Client: My target is a helix-turn-helix protein from Phyllobacteriaceae, possibly one domain of a larger chain, and my binder is a nanobody.

Target sequence: MAKGRLSADMRDVERPSHRAEAGRWLRQKREAAGLTQRELAEKVGVLYYTYISQVELGQGKIIPERWPAWAEALDVHPRIFSMKMLQSYEPFAYKMIFGDDELQ

Starting nanobody: QVQLVESGGGVVQPGRSLRLSCAASGFTVSSSGMGWYRQAPGKQRELVAYIYAYTGATRYADSVKGRFTISRDNSKNTMYLQMNSLKPEDTAVYYCARSGYSINSPKYWGQGTQVTVSS

In silico complex, binder last:
């Protein structure tokens, strides 16, 4: 395999997979908090739980204005939550701010 | 300086009701996540009820759902726990607490009020 570059196809796939990875992490935190998707929707103030499902499947983002409510409901420190959202949704900005550190 | 003072505990018969109050000072109850926790002798402290800071949504332990109601009165800067249909297993010291970053590890605690349910 050629060293030193990704194909254009690999770069395109990686953008959707960052949201998919964030979605899996969010689902893990929701399940650890003992919440159904409907209960989480109530706790974060969204009208339809299908939005929770879409975010967990990587089919959407949580806008920064809503991050505090989600961090509280998922019992995650708000700085950790925000860093994870940046790492997952804006990975180049994350690296510019924090380097290559990974969050759990 | 943050202070939380519980009141309203006592000795009651099974099936009766009590209302606990948590008077807060040094912060506004509507601006923080807050909850009630309890500790029975020899047991770990457990969450009973919680009000979320950002939405005002509530959460209850399964053992108290349908019997207990958490609320707050912003004009009095006070949080309440209405406890109906009390059972002997509800006997505990009840604490109000203000969340920092974790519902399971609140940052500020009151001194507690004893609730005893016995015949």
């Amino acid at each position: 395999m050629a060293k030193g570059r990704l194909s254009a196809d690999m770069r395109d796939v990686e953008r959707p997979s960052h949201r998919a990875e964030a979605g899996r992490w969010l689902r893990q935190k929701r399940e650890a908090a003992g919440l159904t998707q409907r209960e989480l929707a109530e706790k974060v103030g969204v009208l339809y739980y299908t939005y929770i499902s879409q975010v967990e499947l990587g089919q959407g983002k949580i806008i920064p204005e809503r991050w505090p409510a989600w961090a509280e409901a998922l019992d995650v420190h708000p700085r950790i939550f925000s860093m994870k959202m940046l790492q997952s949704y804006e990975p180049f900005a994350y690296k510019m701010i924090f380097g290559d550190d990974e969050l759990q | 300086q943050v202070q939380l003072v519980e009141s309203g505990g006592g000795v009651v018969q099974p099936g009766r009701s009590l209302r606990l109050s948590c008077a807060a000072s040094g912060f506004t109850v509507s601006s923080s996540g807050m909850g009630w926790y309890r500790q029975a002798p020899g047991k770990q402290r457990e969450l009973v009820a919680y009000i979320y800071a950002y939405t005002g949504a509530t959460r209850y332990a399964d053992s108290v759902k349908g019997r207990f109601t958490i609320s707050r009165d912003n004009s009095k800067n006070t949080m309440y726990l209405q406890m109906n249909s009390l059972k002997p297993e509800d006997t505990a010291v009840y604490y109000c607490a203000r969340s920092g970053y974790s519902i399971n590890s609140p940052k500020y605690w009151g001194q507690g009020t004893q609730v005893t349910v016995s015949s």

What does the site look like?

Consultant: It spans helices and loops, around target residues Ala33 to Gly45 and Pro68 to Pro78. The nanobody's CDR2 loop lies against the target's Lys43 and Glu72, while CDR3 meets Asp75, His77 and Pro78. Numbering is sequential along each chain and follows no antibody scheme. The structures and all effects on binding are computed predictions, not measurements. Each variant is compared with the current lead, initially your starting nanobody.

Client: What does S102H do in CDR3?

Consultant: It ranks worse. Ser102 hydrogen-bonds to the target's Asp75, whereas the histidine variant cannot be placed reliably. The ring may fit poorly beside this target loop.

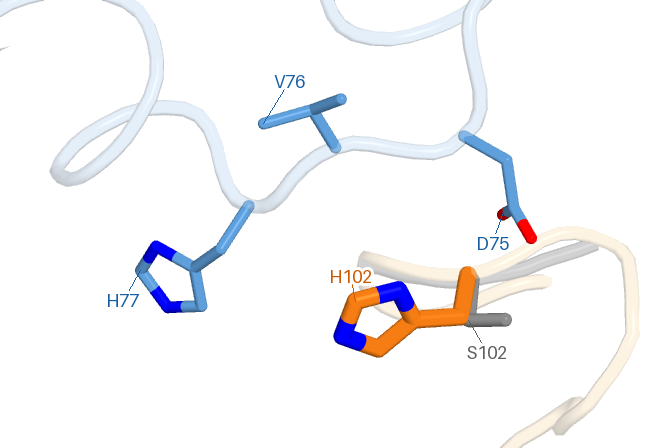
S102H near target Asp75, Val76 and His77, with the old side chain gray, the new one orange and target residues blue. Dashes in these pictures mark polar contacts in a single prediction; the discussion ignores those that don't recur across predictions.

Client: And Y50D/Y54F in CDR2?

Consultant: Predicted binding is greatly reduced. Tyr50 hydrogen-bonds to target Glu72, and Tyr54 rests on target Pro68, Ala69 and Glu72. The variant has no dependable pose. Aspartate might repel Glu72, but the two changes are not separated here.

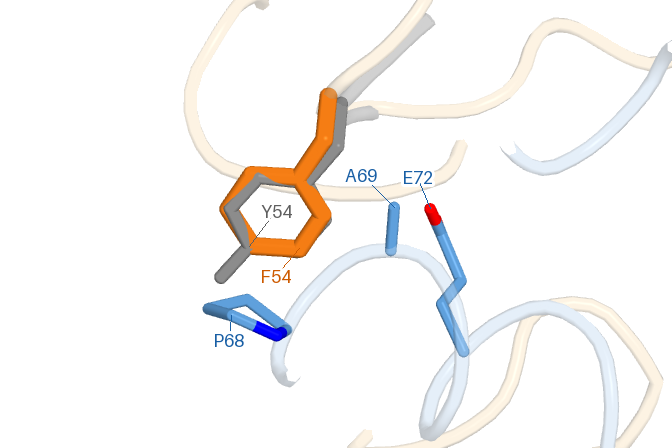
Y54F beside target Pro68, Ala69 and Glu72.

Client: How about A53Y/R59V?

Consultant: It comes out behind, with its placement uncertain. Ala53 bonds to target Glu72 through its backbone, while Arg59 bonds to the backbone of target Ala33 and leans on Leu35. Valine probably lacks that reach, though the added tyrosine could also matter.

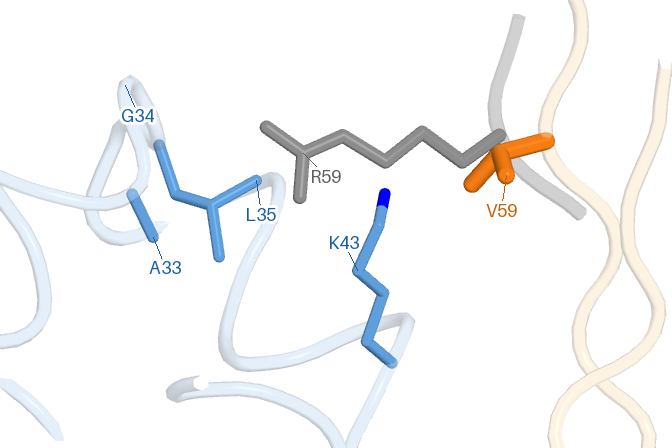
R59V with target Ala33, Gly34, Leu35 and Lys43.

Client: What about the aromatic swaps Y50F/Y52W?

Consultant: They are predicted to be very harmful, and no trustworthy complex emerges. Phenylalanine lacks the hydroxyl that Tyr50 offers target Glu72. Tryptophan may be too bulky where Tyr52 nestles against target Lys43, Glu72 and Ala73.

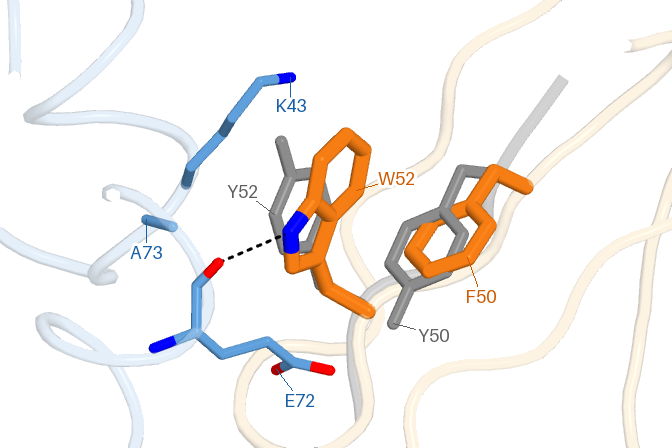
Y50F and Y52W near target Lys43, Glu72 and Ala73.

Client: Y52V/Y101P alters both loops. How does it fare?

Consultant: It ranks far worse. It removes the Tyr52 ring and that of Tyr101, which lies on target His77 and Pro78. Proline could also distort CDR3, but without a reliable pose that is conjecture.

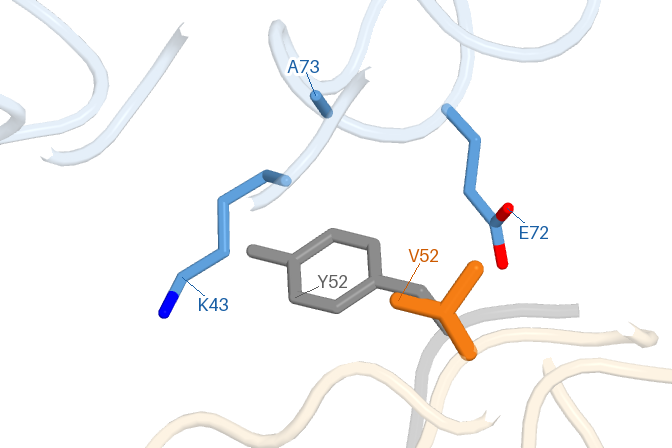
Y52V laid onto the lead's pose, with target Lys43, Glu72 and Ala73.

Client: And T55E/Y101L?

Consultant: That is expected to reduce affinity sharply, and its docking is unclear. Thr55 bonds to the backbone of target Lys43 and fits against Lys43 and Val44. A long, charged glutamate may suit that spot badly, and leucine lacks the flat face of Tyr101.

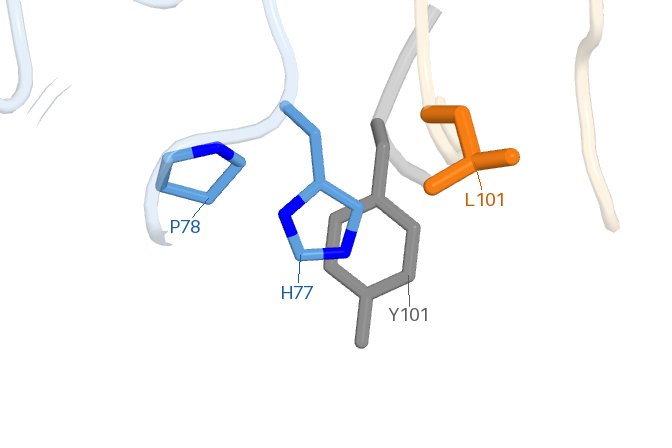
Y101L laid onto the lead's pose, beside target His77 and Pro78.

Client: What does T55S do?

Consultant: It comes out far behind, with no convincing placement. Serine keeps a hydroxyl but loses threonine's methyl group, which suggests that the close fit against target Lys43 and Val44 matters alongside the hydrogen bond.

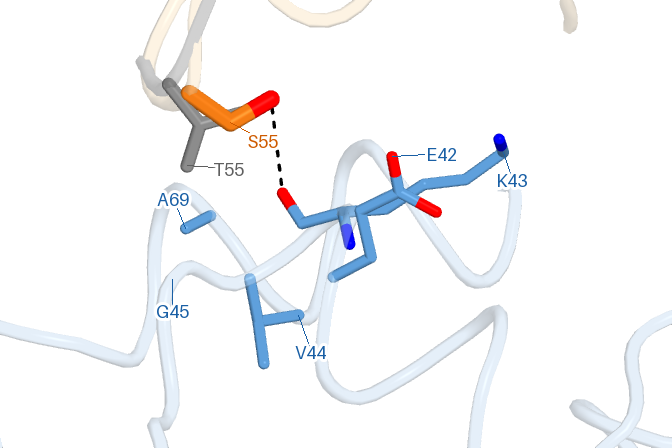
T55S among target Glu42, Lys43, Val44, Gly45 and Ala69.

Client: What does A53K do?

Consultant: Predicted binding is greatly improved, and this becomes the current lead. Lys53 keeps alanine's backbone hydrogen bond to target Glu72, and the binder's Asn104 gains packing against target Asp75. A positive charge may complement this acidic patch, but no salt bridge from Lys53 appears, so the contacts do not fully explain the gain.

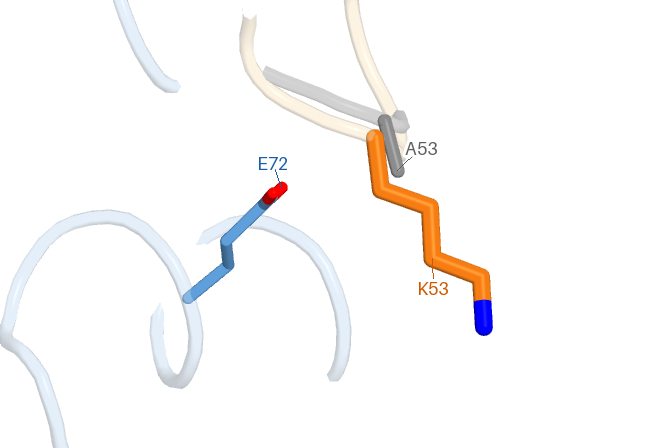
A53K beside target Glu72.

Client: With Lys53 carried forward, how does Y54M/Y101Q compare?

Consultant: It ranks worse. Met54 retains the backbone bond to target Glu72 and still covers Pro68 and Ala69, but stops packing against Glu72. Gln101 bonds to target His77 while giving up tyrosine's contacts with Val76 and Pro78. The binder's Tyr50 loses its bond, and packing against target Asp75 shifts from binder Asn104 to Ile103. The rings probably cover these surfaces better.

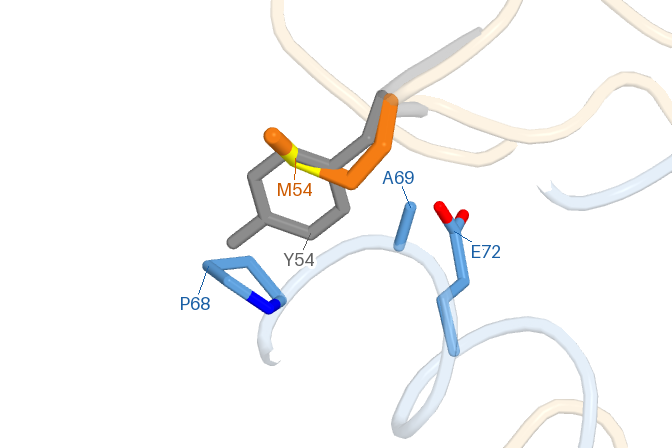
Y54M with target Pro68, Ala69 and Glu72.

Client: And N104S in CDR3?

Consultant: On this lead it is predicted to be very harmful. Serine still hydrogen-bonds to target Asp75 but loses asparagine's packing there, and binder Arg59 slips off target Leu35. The smaller side chain may leave a looser fit in this setting.

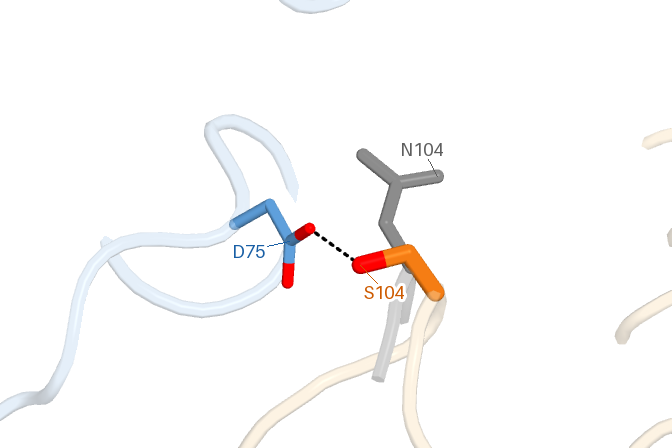
N104S beside target Asp75.

Client: What happens with T55I/R59Y?

Consultant: It falls far behind, and the binding geometry is unresolved. Isoleucine has no hydroxyl for the backbone of target Lys43, and tyrosine may not reproduce arginine's bond to target Ala33. Either change could be responsible.

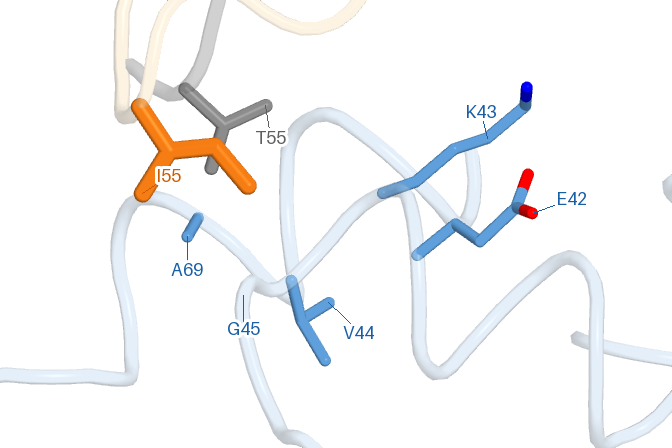
T55I near target Lys43, Val44 and their neighbors.

Client: R59K/N104Q keeps each side chain's chemical class. What is the result?

Consultant: Predicted binding is much reduced. Lys59 still bonds to target Ala33 but leaves Leu35, and Gln104 only grazes target Asp75. The binder's Tyr50 and Ser102 also lose their hydrogen bonds. Length and shape seem to count as well as chemistry.

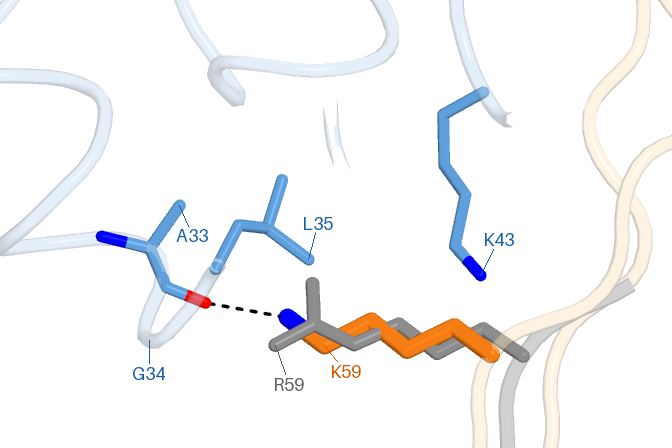
R59K with target Ala33, Gly34, Leu35 and Lys43.

Client: How about T58N/S102D?

Consultant: It ranks far worse and yields no credible pose. In the lead, Thr58 bonds through its backbone to target Lys43, and Ser102 bonds and packs with target Asp75. Repulsion between two aspartates is plausible, though T58N may contribute.

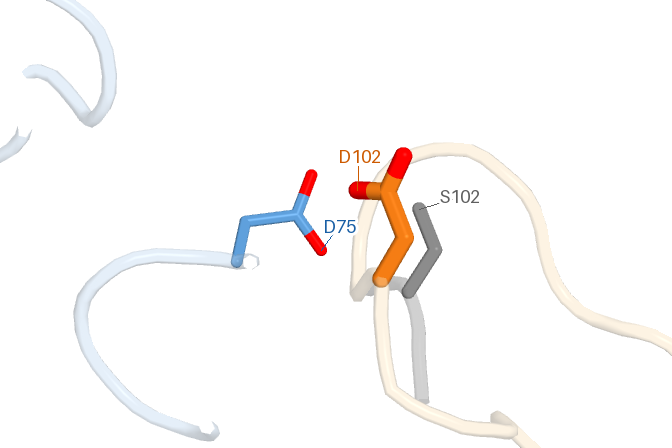
S102D laid onto the lead's pose, beside target Asp75.

Client: And N104Y?

Consultant: It is expected to reduce affinity greatly. Asparagine's compact amide bonds and packs with target Asp75, where a large ring may not fit. The variant's placement is too uncertain to confirm that.

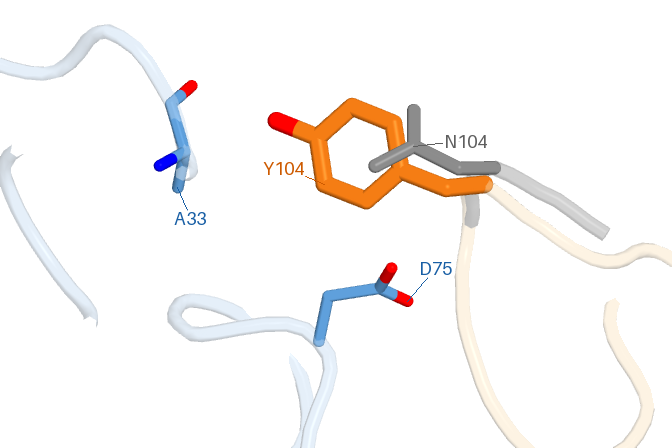
N104Y laid onto the lead's pose, with target Ala33 and Asp75.

Client: How does Y54S fare?

Consultant: It comes out behind. Serine keeps the backbone bond to target Glu72 and adds a side-chain bond, but packs only against target Ala69. The extra bond apparently does not repay the lost coverage of Pro68 and Glu72.

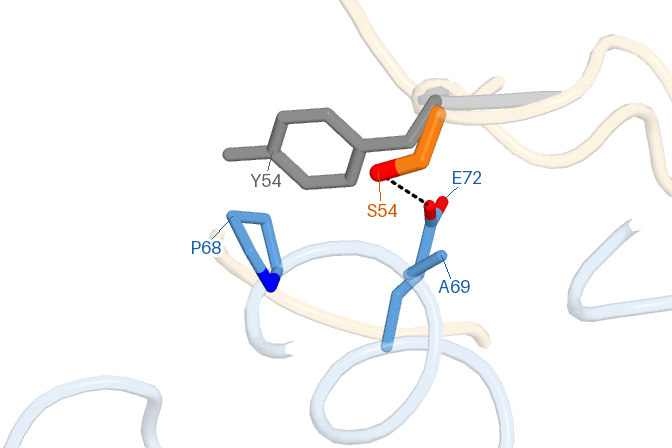
Y54S near target Pro68, Ala69 and Glu72.

Client: What about Y50F alone?

Consultant: It is predicted to be strongly harmful. Phenylalanine merely brushes target Glu72, and binder Asn104 loses its packing against target Asp75. Since only a hydroxyl is removed, the hydrogen bond from Tyr50 looks important.

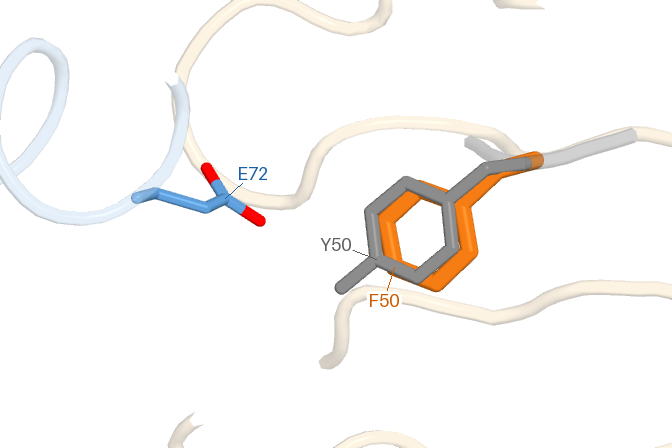
Y50F beside target Glu72.

Client: And Y54Q/R59Y?

Consultant: That ranks far worse, with no reliable arrangement of the complex. It replaces both the ring over target Pro68 and Ala69 and the arginine reaching target Ala33 and Leu35, so the cost cannot be assigned to either.

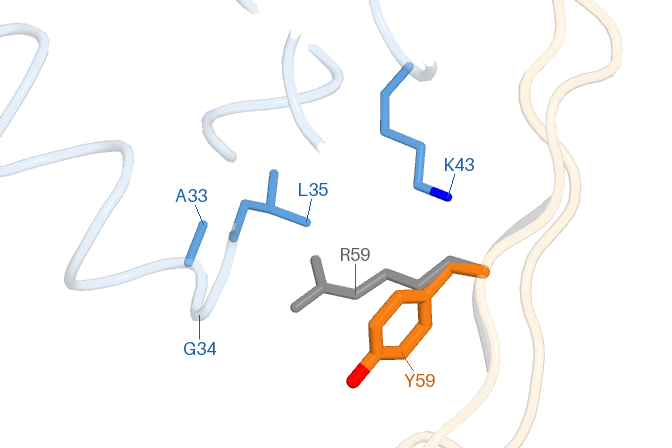
R59Y laid onto the lead's pose, near target Ala33, Gly34, Leu35 and Lys43.

Client: What about S102K/N104S?

Consultant: Predicted binding is improved, making this the current lead. Lys102 lies against target Asp75 without serine's hydrogen bond. Ser104 gives up asparagine's packing but bonds to Asp75 through both backbone and side chain, and binder Ile103 gains contact with target Glu72. Since N104S alone ranks far worse, Lys102 appears to change how the serine is accommodated, perhaps through its charge or a shift in the loop. Its effect alone is unknown.

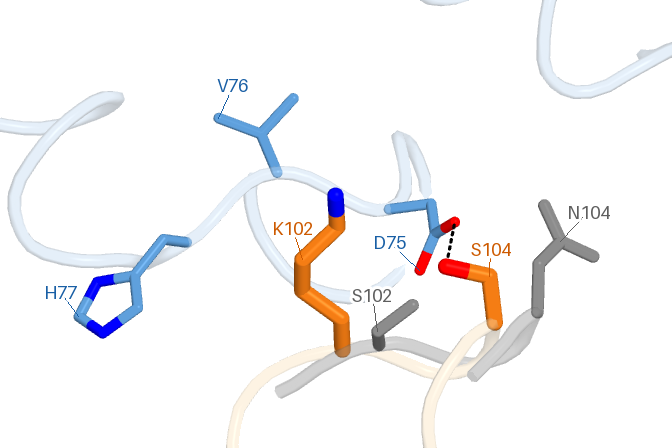
S102K and N104S with target Asp75, Val76 and His77.

Client: Which design ranks best overall?

Consultant: The one carrying A53K/S102K/N104S. It ranks far better than the start and has a confidently predicted interface, which also includes a salt bridge from the binder's framework Lys65 to target Glu39.

Final nanobody: QVQLVESGGGVVQPGRSLRLSCAASGFTVSSSGMGWYRQAPGKQRELVAYIYKYTGATRYADSVKGRFTISRDNSKNTMYLQMNSLKPEDTAVYYCARSGYKISSPKYWGQGTQVTVSS

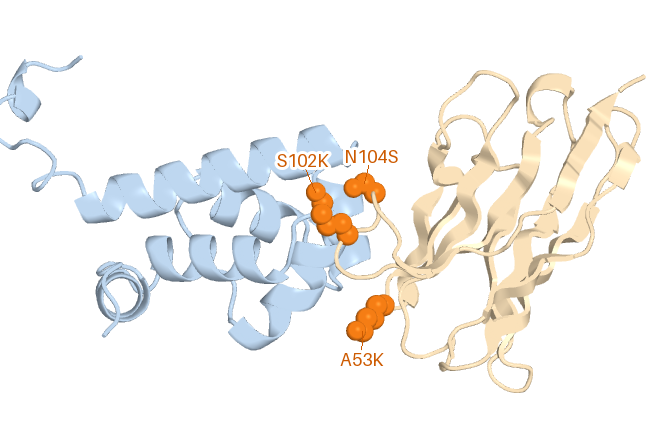
The whole final complex, with the target pale blue, the binder pale orange and side chains that differ from the start as orange spheres.

Client: So what does this target want from a binder?

Consultant: The predictions favor hydrogen bonds to the target's Glu72 and Asp75, surrounded by close packing. In CDR2, that means the hydroxyl of Tyr50, the ring of Tyr54 and the branched side chain of Thr55, each supported by a single change. Keeping the binder's Tyr52, Arg59 and Tyr101 also looks favorable, though that evidence comes only from paired changes.

Near the acidic patch, the predictions favor lysine at binder position 53, and lysine at 102 together with serine at 104. With serine at 102, asparagine is preferred at 104. They argue against trimming the aromatic contacts, placing rings at 102 or 104 and, less certainly, adding acidic side chains at 50, 55 or 102.